User: What surface does the binder cover? The target is an anti-sigma factor antagonist from Amycolatopsis.

Target sequence: MAFDTEAAQPTPLAMTATEHPHDAITIEVAGDVDAATSPRLRARLRDLVESRPSAVVVDMTAVGFCDSSGLSVLVQLNRYCTESGIALSIRPSKVVRRAIELTGLLATLTMAD

Starting minibinder: SFDDEDEEDYEERAREVRRFLRGMIERMVKTLRRAEDRRELIRKTNYALDGFLDLMREAHENDEELREIYRELLAEFLDQIEEVMEERFEEEER

Advisor: It covers parts of the target's helices and neighboring loops, from the hydrophobic Leu71, Leu102 and Leu105, across Ser68 and Ser69, to Ala35 and Pro39, with charged residues such as Asp67 and Arg79 alongside. The binder has three helices. All structures and binding outcomes here come from computation, not measurement.

User: What happens with asparagine in place of the binder's Tyr47, arginine in place of Ala59 and valine in place of Glu91?

Advisor: The design ranks far lower than the start, with no reliable binding arrangement. Tyr47 originally covers the target's Ala35, Pro39 and Ser69 and hydrogen-bonds to Ser38. Losing that ring could matter, as could crowding from arginine near the target's Gly104.

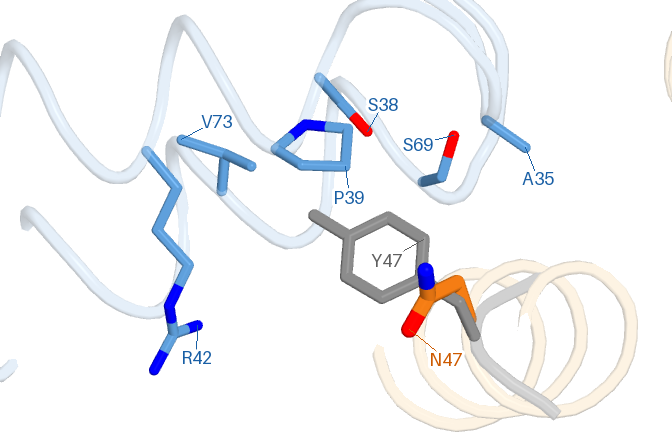
Asparagine in place of Tyr47, overlaid on the earlier pose, with the old side chain gray, the new one orange and target residues including Ser38 and Pro39 blue. Dashes in these pictures mark polar contacts in a single prediction; the text counts only contacts that most of the models share.

User: What about threonine in place of Asp3 and tryptophan in place of Tyr47?

Advisor: This is predicted to bind more tightly and becomes the best design so far. On the second helix, Trp47 keeps the hydrogen bond to the target's Ser38, covers Ala35 and Pro39, and trades Ser69 for Arg42. Its broader ring probably helps, since position 3 makes no lasting contact.

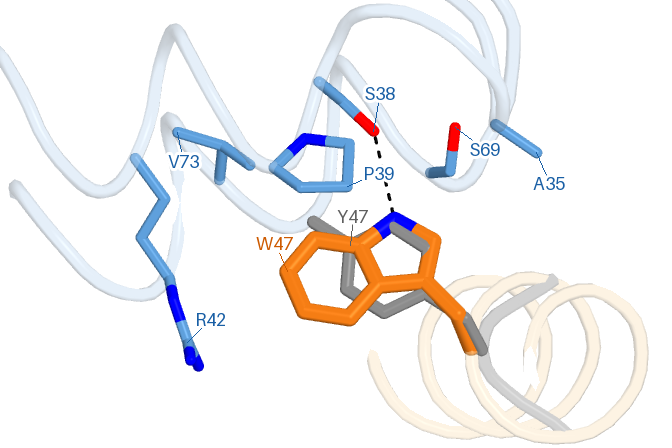
Tryptophan in place of Tyr47, beside the target's Ser38, Pro39 and Arg42.

User: And isoleucine in place of Thr31, tyrosine in place of Trp47 and serine in place of Ala59?

Advisor: Computed binding goes down sharply. Ile31 reaches the target's Asp34, Tyr47 hydrogen-bonds to Arg42, and Ser59 to the Thr103 backbone. However, position 47 leaves the target's Ala35, and the binder's Glu58 loses its hydrogen bond to Thr108. New contacts need not mean a better design.

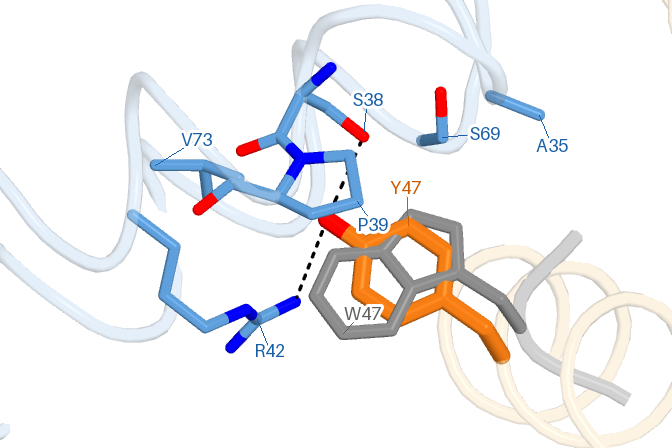
Tyrosine in place of Trp47, near the target's Ala35, Ser38 and Arg42.

User: How about isoleucine in place of Ala48 and serine in place of Gly51?

Advisor: The pair is expected to hurt. Ile48 meets the target's Ala35, and Ser51 hydrogen-bonds to Ser68 and Ser69, which glycine only grazes. But the binder's Glu16, Phe20 and Glu58 lose contacts elsewhere, perhaps because the added bulk shifts the fit.

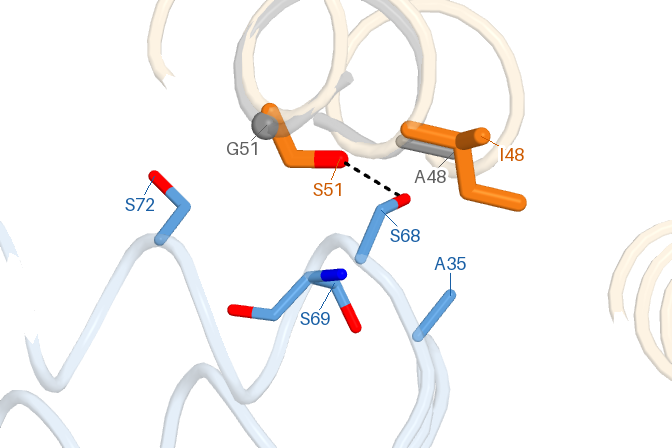
Serine in place of Gly51 and isoleucine in place of Ala48, near the target's Ala35, Ser68 and Ser69.

User: What of asparagine in place of Gly51 and isoleucine in place of Leu55?

Advisor: It is predicted to bind more weakly. Asn51 hydrogen-bonds to the target's Ser72, but Ile55, branched closer to its backbone, no longer reaches Leu105. The binder's Met24 and Met28 also leave the target's Asp67, and Trp47 loses its hydrogen bond. Either substitution could be responsible.

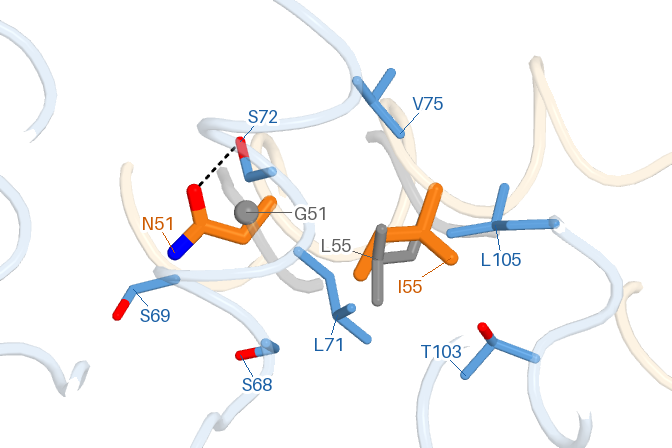
Isoleucine in place of Leu55 and asparagine in place of Gly51, by the target's Leu71, Ser72 and Leu105.

User: Suppose we put glutamine in place of both Arg13 and Arg27, and phenylalanine in place of Trp47?

Advisor: That is expected to be a much weaker binder. Gln27 loses arginine's salt bridge to the target's Asp32. Phe47 still covers Ala35 and Pro39, but has no donor for Ser38 and misses Arg42. Both losses plausibly matter, while Arg13 is only marginally involved.

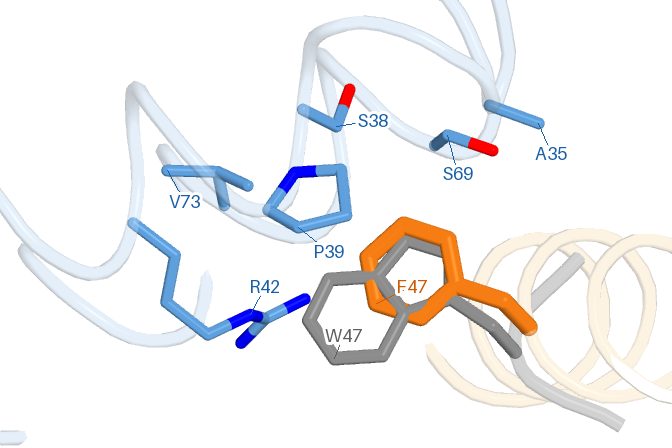
Phenylalanine in place of Trp47, near the target's Ser38, Pro39 and Arg42.

User: What about leucine in place of Phe20, and valine in place of both Asp54 and His60?

Advisor: Computed binding goes up, making this the best design so far. Val54 gives up a hydrogen bond to the target's Ser72 and a salt bridge to Arg79, but lies against Ser72 and Val75, suggesting that nonpolar contact suits this spot. Leu20 keeps the target's Ala99 and Leu102, and Val60 stays clear. The binder's Arg27 also gains a salt bridge to Asp34, and Asn62 a hydrogen bond to the Gly104 backbone. No substitution can be credited alone.

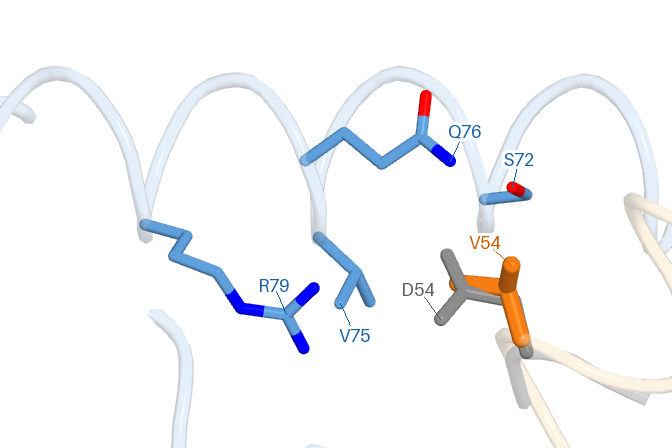
Valine in place of Asp54, beside the target's Ser72, Val75 and Arg79.

User: And valine in place of Arg27, with isoleucine in place of Leu66?

Advisor: The design ranks far lower, and its placement is uncertain. Valine cannot reproduce arginine's salt bridges to the target's Asp32 and Asp34, the likelier cause. Leu66 only brushes the target, though replacing it might disturb the binder's third helix.

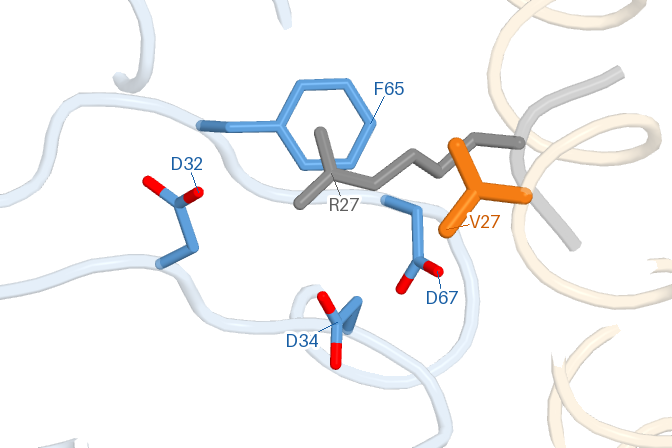
Valine in place of Arg27, near the target's Asp32, Asp34 and Phe65.

User: What happens with glycine in place of Glu16, proline in place of Met24 and threonine in place of Val54?

Advisor: These are expected to hurt badly, and no dependable complex emerges. Glu16 otherwise meets the target's Arg98 and Leu102, Met24 meets Asp67 and Ser68, and Val54 meets Val75. Glycine and proline both destabilize helices, so the binder's first helix may suffer too.

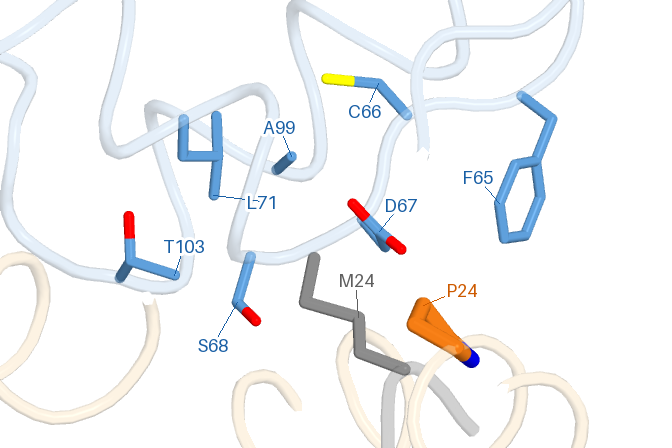
Proline in place of Met24, near the target's Asp67 and Ser68.

User: How about valine in place of Asp4 and glutamine in place of Met28?

Advisor: This is expected to be a stronger binder and is now the best design so far. Met28 only skims the target's Asp67 and Ser68, whereas glutamine's amide hydrogen-bonds to both. That polar match probably explains the gain, as Val4 stays off the interface.

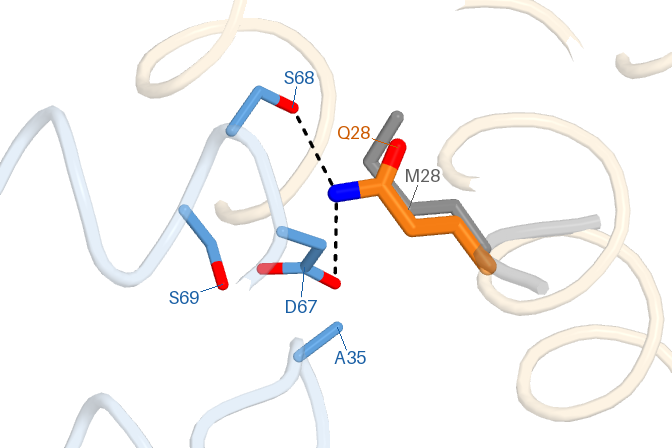
Glutamine in place of Met28, beside the target's Asp67 and Ser68.

User: What about arginine in place of Gln28, alanine in place of Leu55 and phenylalanine in place of Tyr70?

Advisor: Computed binding drops steeply, with no trustworthy pose. Alanine is too short to fill Leu55's place among the target's Leu71, Thr103 and Leu105. Phenylalanine lacks the hydroxyl that bonds to the Thr103 backbone, and arginine may not reproduce Gln28's hydrogen bonds.

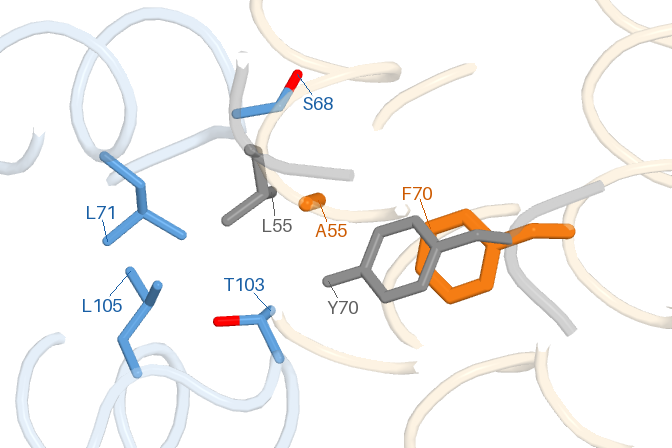
Alanine in place of Leu55 and phenylalanine in place of Tyr70, overlaid on the earlier pose near the target's Leu71 and Thr103.

User: And methionine in place of Glu58, with histidine in place of Tyr70?

Advisor: The design is predicted to bind much more weakly. Met58 keeps glutamate's contacts with the target's Val75 and Leu105, but loses the Arg79 salt bridge and Thr108 hydrogen bond. His70 misses the target's Thr103, and the binder's Asn62 loses contacts too. This region seems to need polar partners.

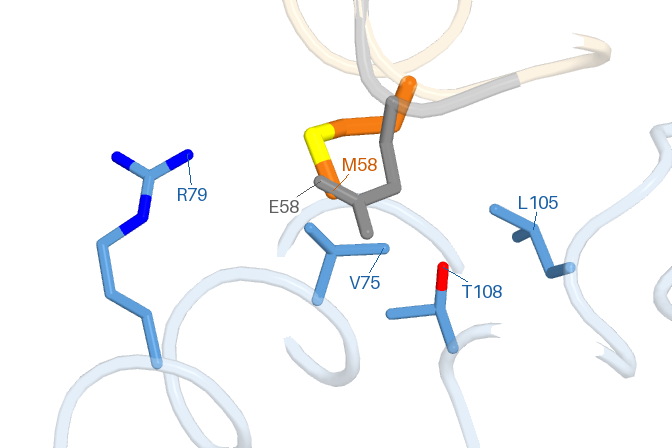
Methionine in place of Glu58, near the target's Val75, Arg79 and Thr108.

User: What of tyrosine in place of Trp47 and alanine in place of Glu93?

Advisor: It ranks about the same, so neither is kept. Tyr47 loses the target's Arg42 and Val73 but retains Ala35, Pro39 and the Ser38 hydrogen bond, which may suffice here. Position 93 is off the interface.

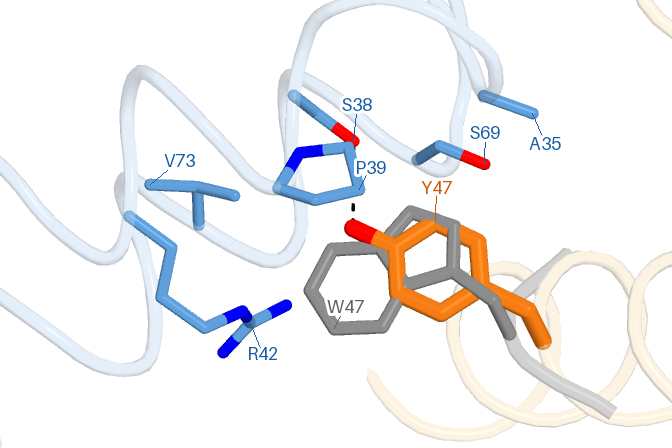
Tyrosine in place of Trp47, by the target's Ala35, Ser38 and Pro39.

User: How about proline in place of Phe2 and threonine in place of Glu5?

Advisor: Computed binding is essentially unchanged, and neither is kept. Both sit at the binder's amino end, without lasting target contact before or after.

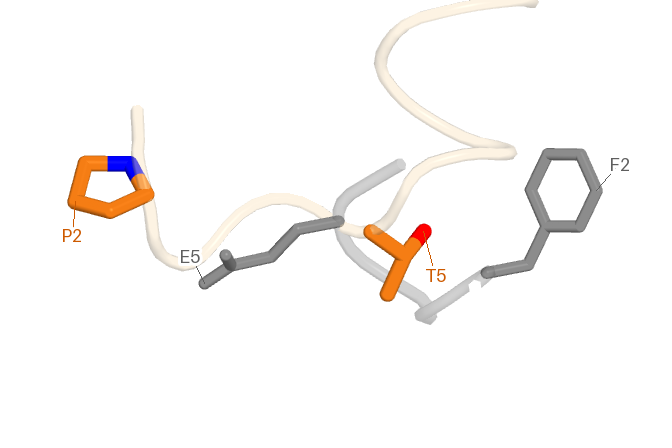
Proline in place of Phe2 and threonine in place of Glu5, with the old binder overlaid on the new pose and no target residue close enough to draw.

User: And methionine in place of Lys44, with tyrosine in place of Trp47?

Advisor: This ranks lower. Position 44 stays off the target, while Tyr47 keeps Ser38 and Pro39 but loses Ala35, Arg42 and Val73. Since tyrosine is tolerated alongside Ala93, it may simply fit less consistently than tryptophan, or Met44 may act indirectly.

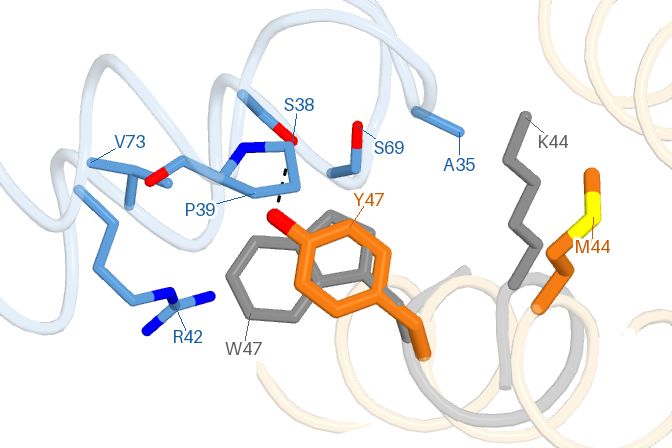
Tyrosine in place of Trp47 and methionine in place of Lys44, with the target's Ala35, Ser38 and Pro39.

User: What about threonine in place of Glu5 and serine in place of Gly51?

Advisor: Predicted binding holds steady, and neither is adopted. Thr5 makes no lasting contact, and Ser51 rests against the target's Ser69. Serine apparently fits here without adding anything.

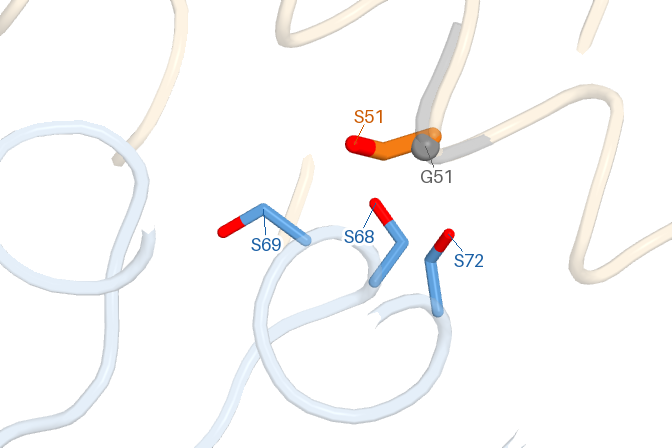
Serine in place of Gly51, near the target's Ser68, Ser69 and Ser72.

User: Suppose we put isoleucine in place of both Thr31 and Ala48, and leucine in place of Glu92?

Advisor: The design ranks about level, so these are not kept. Both isoleucines gain contact with the target's Ala35, and Ile31 with Asp34, while Leu92 stays clear. Neither isoleucine, then, readily explains the earlier declines on its own.

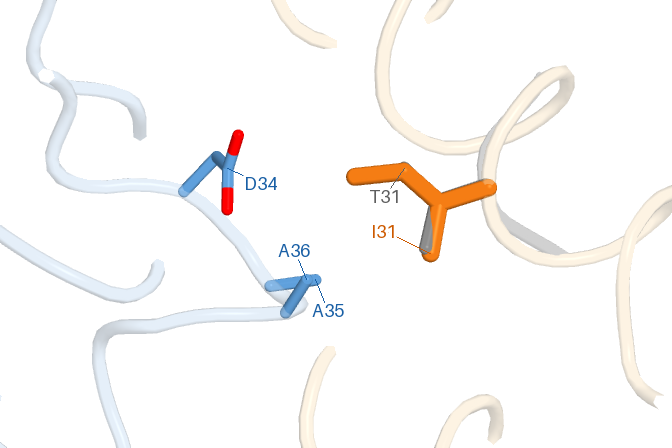
Isoleucine in place of Thr31, beside the target's Asp34 and Ala35.

User: What happens with lysine in place of both Leu20 and Arg27, and tyrosine in place of Leu55?

Advisor: It is expected to be a far weaker binder, with no convincing pose. Lys20 would bring charge against the target's Ala99 and Leu102, and Tyr55 may be too bulky beside Leu71. Lys27 keeps its charge but may not bridge both aspartates.

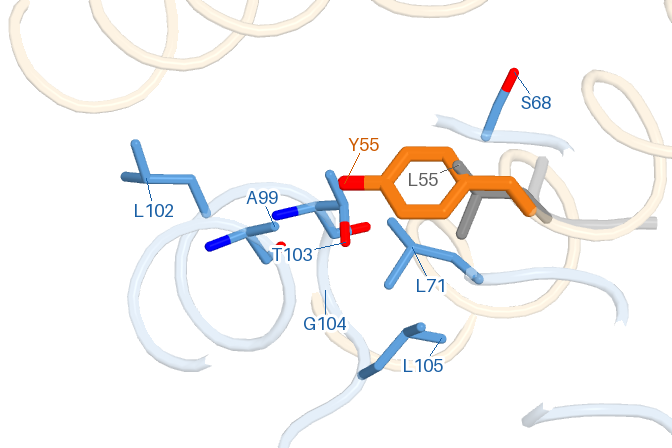
Tyrosine in place of Leu55, overlaid on the earlier pose near the target's Leu71, Thr103 and Leu105.

User: And leucine in place of both Glu16 and Ala59, with arginine in place of Leu55?

Advisor: The design ranks far lower and finds no reliable placement. Arg55 would bury a charge near the target's Leu71 and Leu105, and Leu59 could crowd Gly104, where alanine fits closely. Leu16's effect beside the target's Leu102 cannot be separated from these.

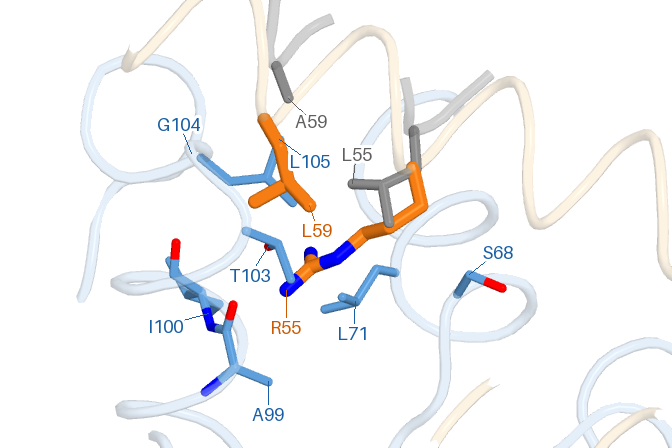
Arginine in place of Leu55 and leucine in place of Ala59, overlaid on the earlier pose near the target's Leu71, Gly104 and Leu105.

User: Which design is best overall?

Advisor: The one carrying Thr3, Val4, Leu20, Gln28, Trp47, Val54 and Val60. It ranks far higher than the start, and its interface is predicted with confidence.

Its sequence: SFTVEDEEDYEERAREVRRLLRGMIERQVKTLRRAEDRRELIRKTNWALDGFLVLMREAVENDEELREIYRELLAEFLDQIEEVMEERFEEEER

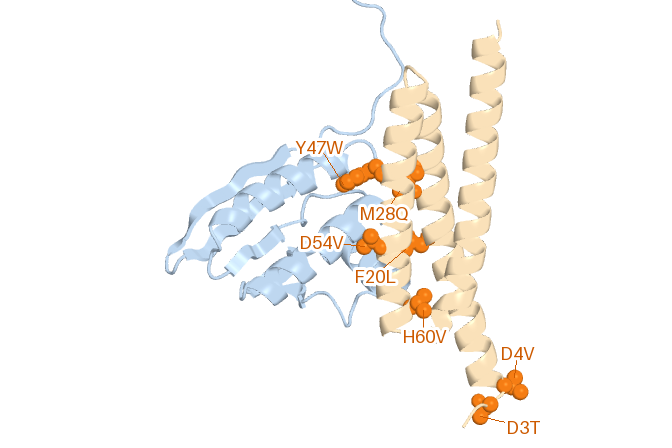
The final complex, with the target pale blue, the binder pale orange and side chains that differ from the start as orange spheres.

User: What does this target want from a binder?

Advisor: The predictions favor a hydrophobic center on the binder: Leu55 against the target's Leu71 and Leu105, Leu20 against Ala99 and Leu102, and Val54 against Val75. At position 47 they favor a broad ring that can hydrogen-bond to the target's Ser38 while covering Ala35 and Pro39, with tryptophan more dependable than tyrosine.

Around these, they favor matched polar groups: the binder's Arg27 for the target's Asp32 and Asp34, Gln28 for Asp67 and Ser68, Glu58 for Arg79 and Thr108, and Asn62 and Tyr70 for the backbone at Gly104 and Thr103. Binder positions 51 and 59 seem best kept small.

They disfavor charge in the hydrophobic center, reshaping Leu55, removing those polar partners and putting helix breakers in the first helix. Because the substitutions come in groups, each preference remains an inference.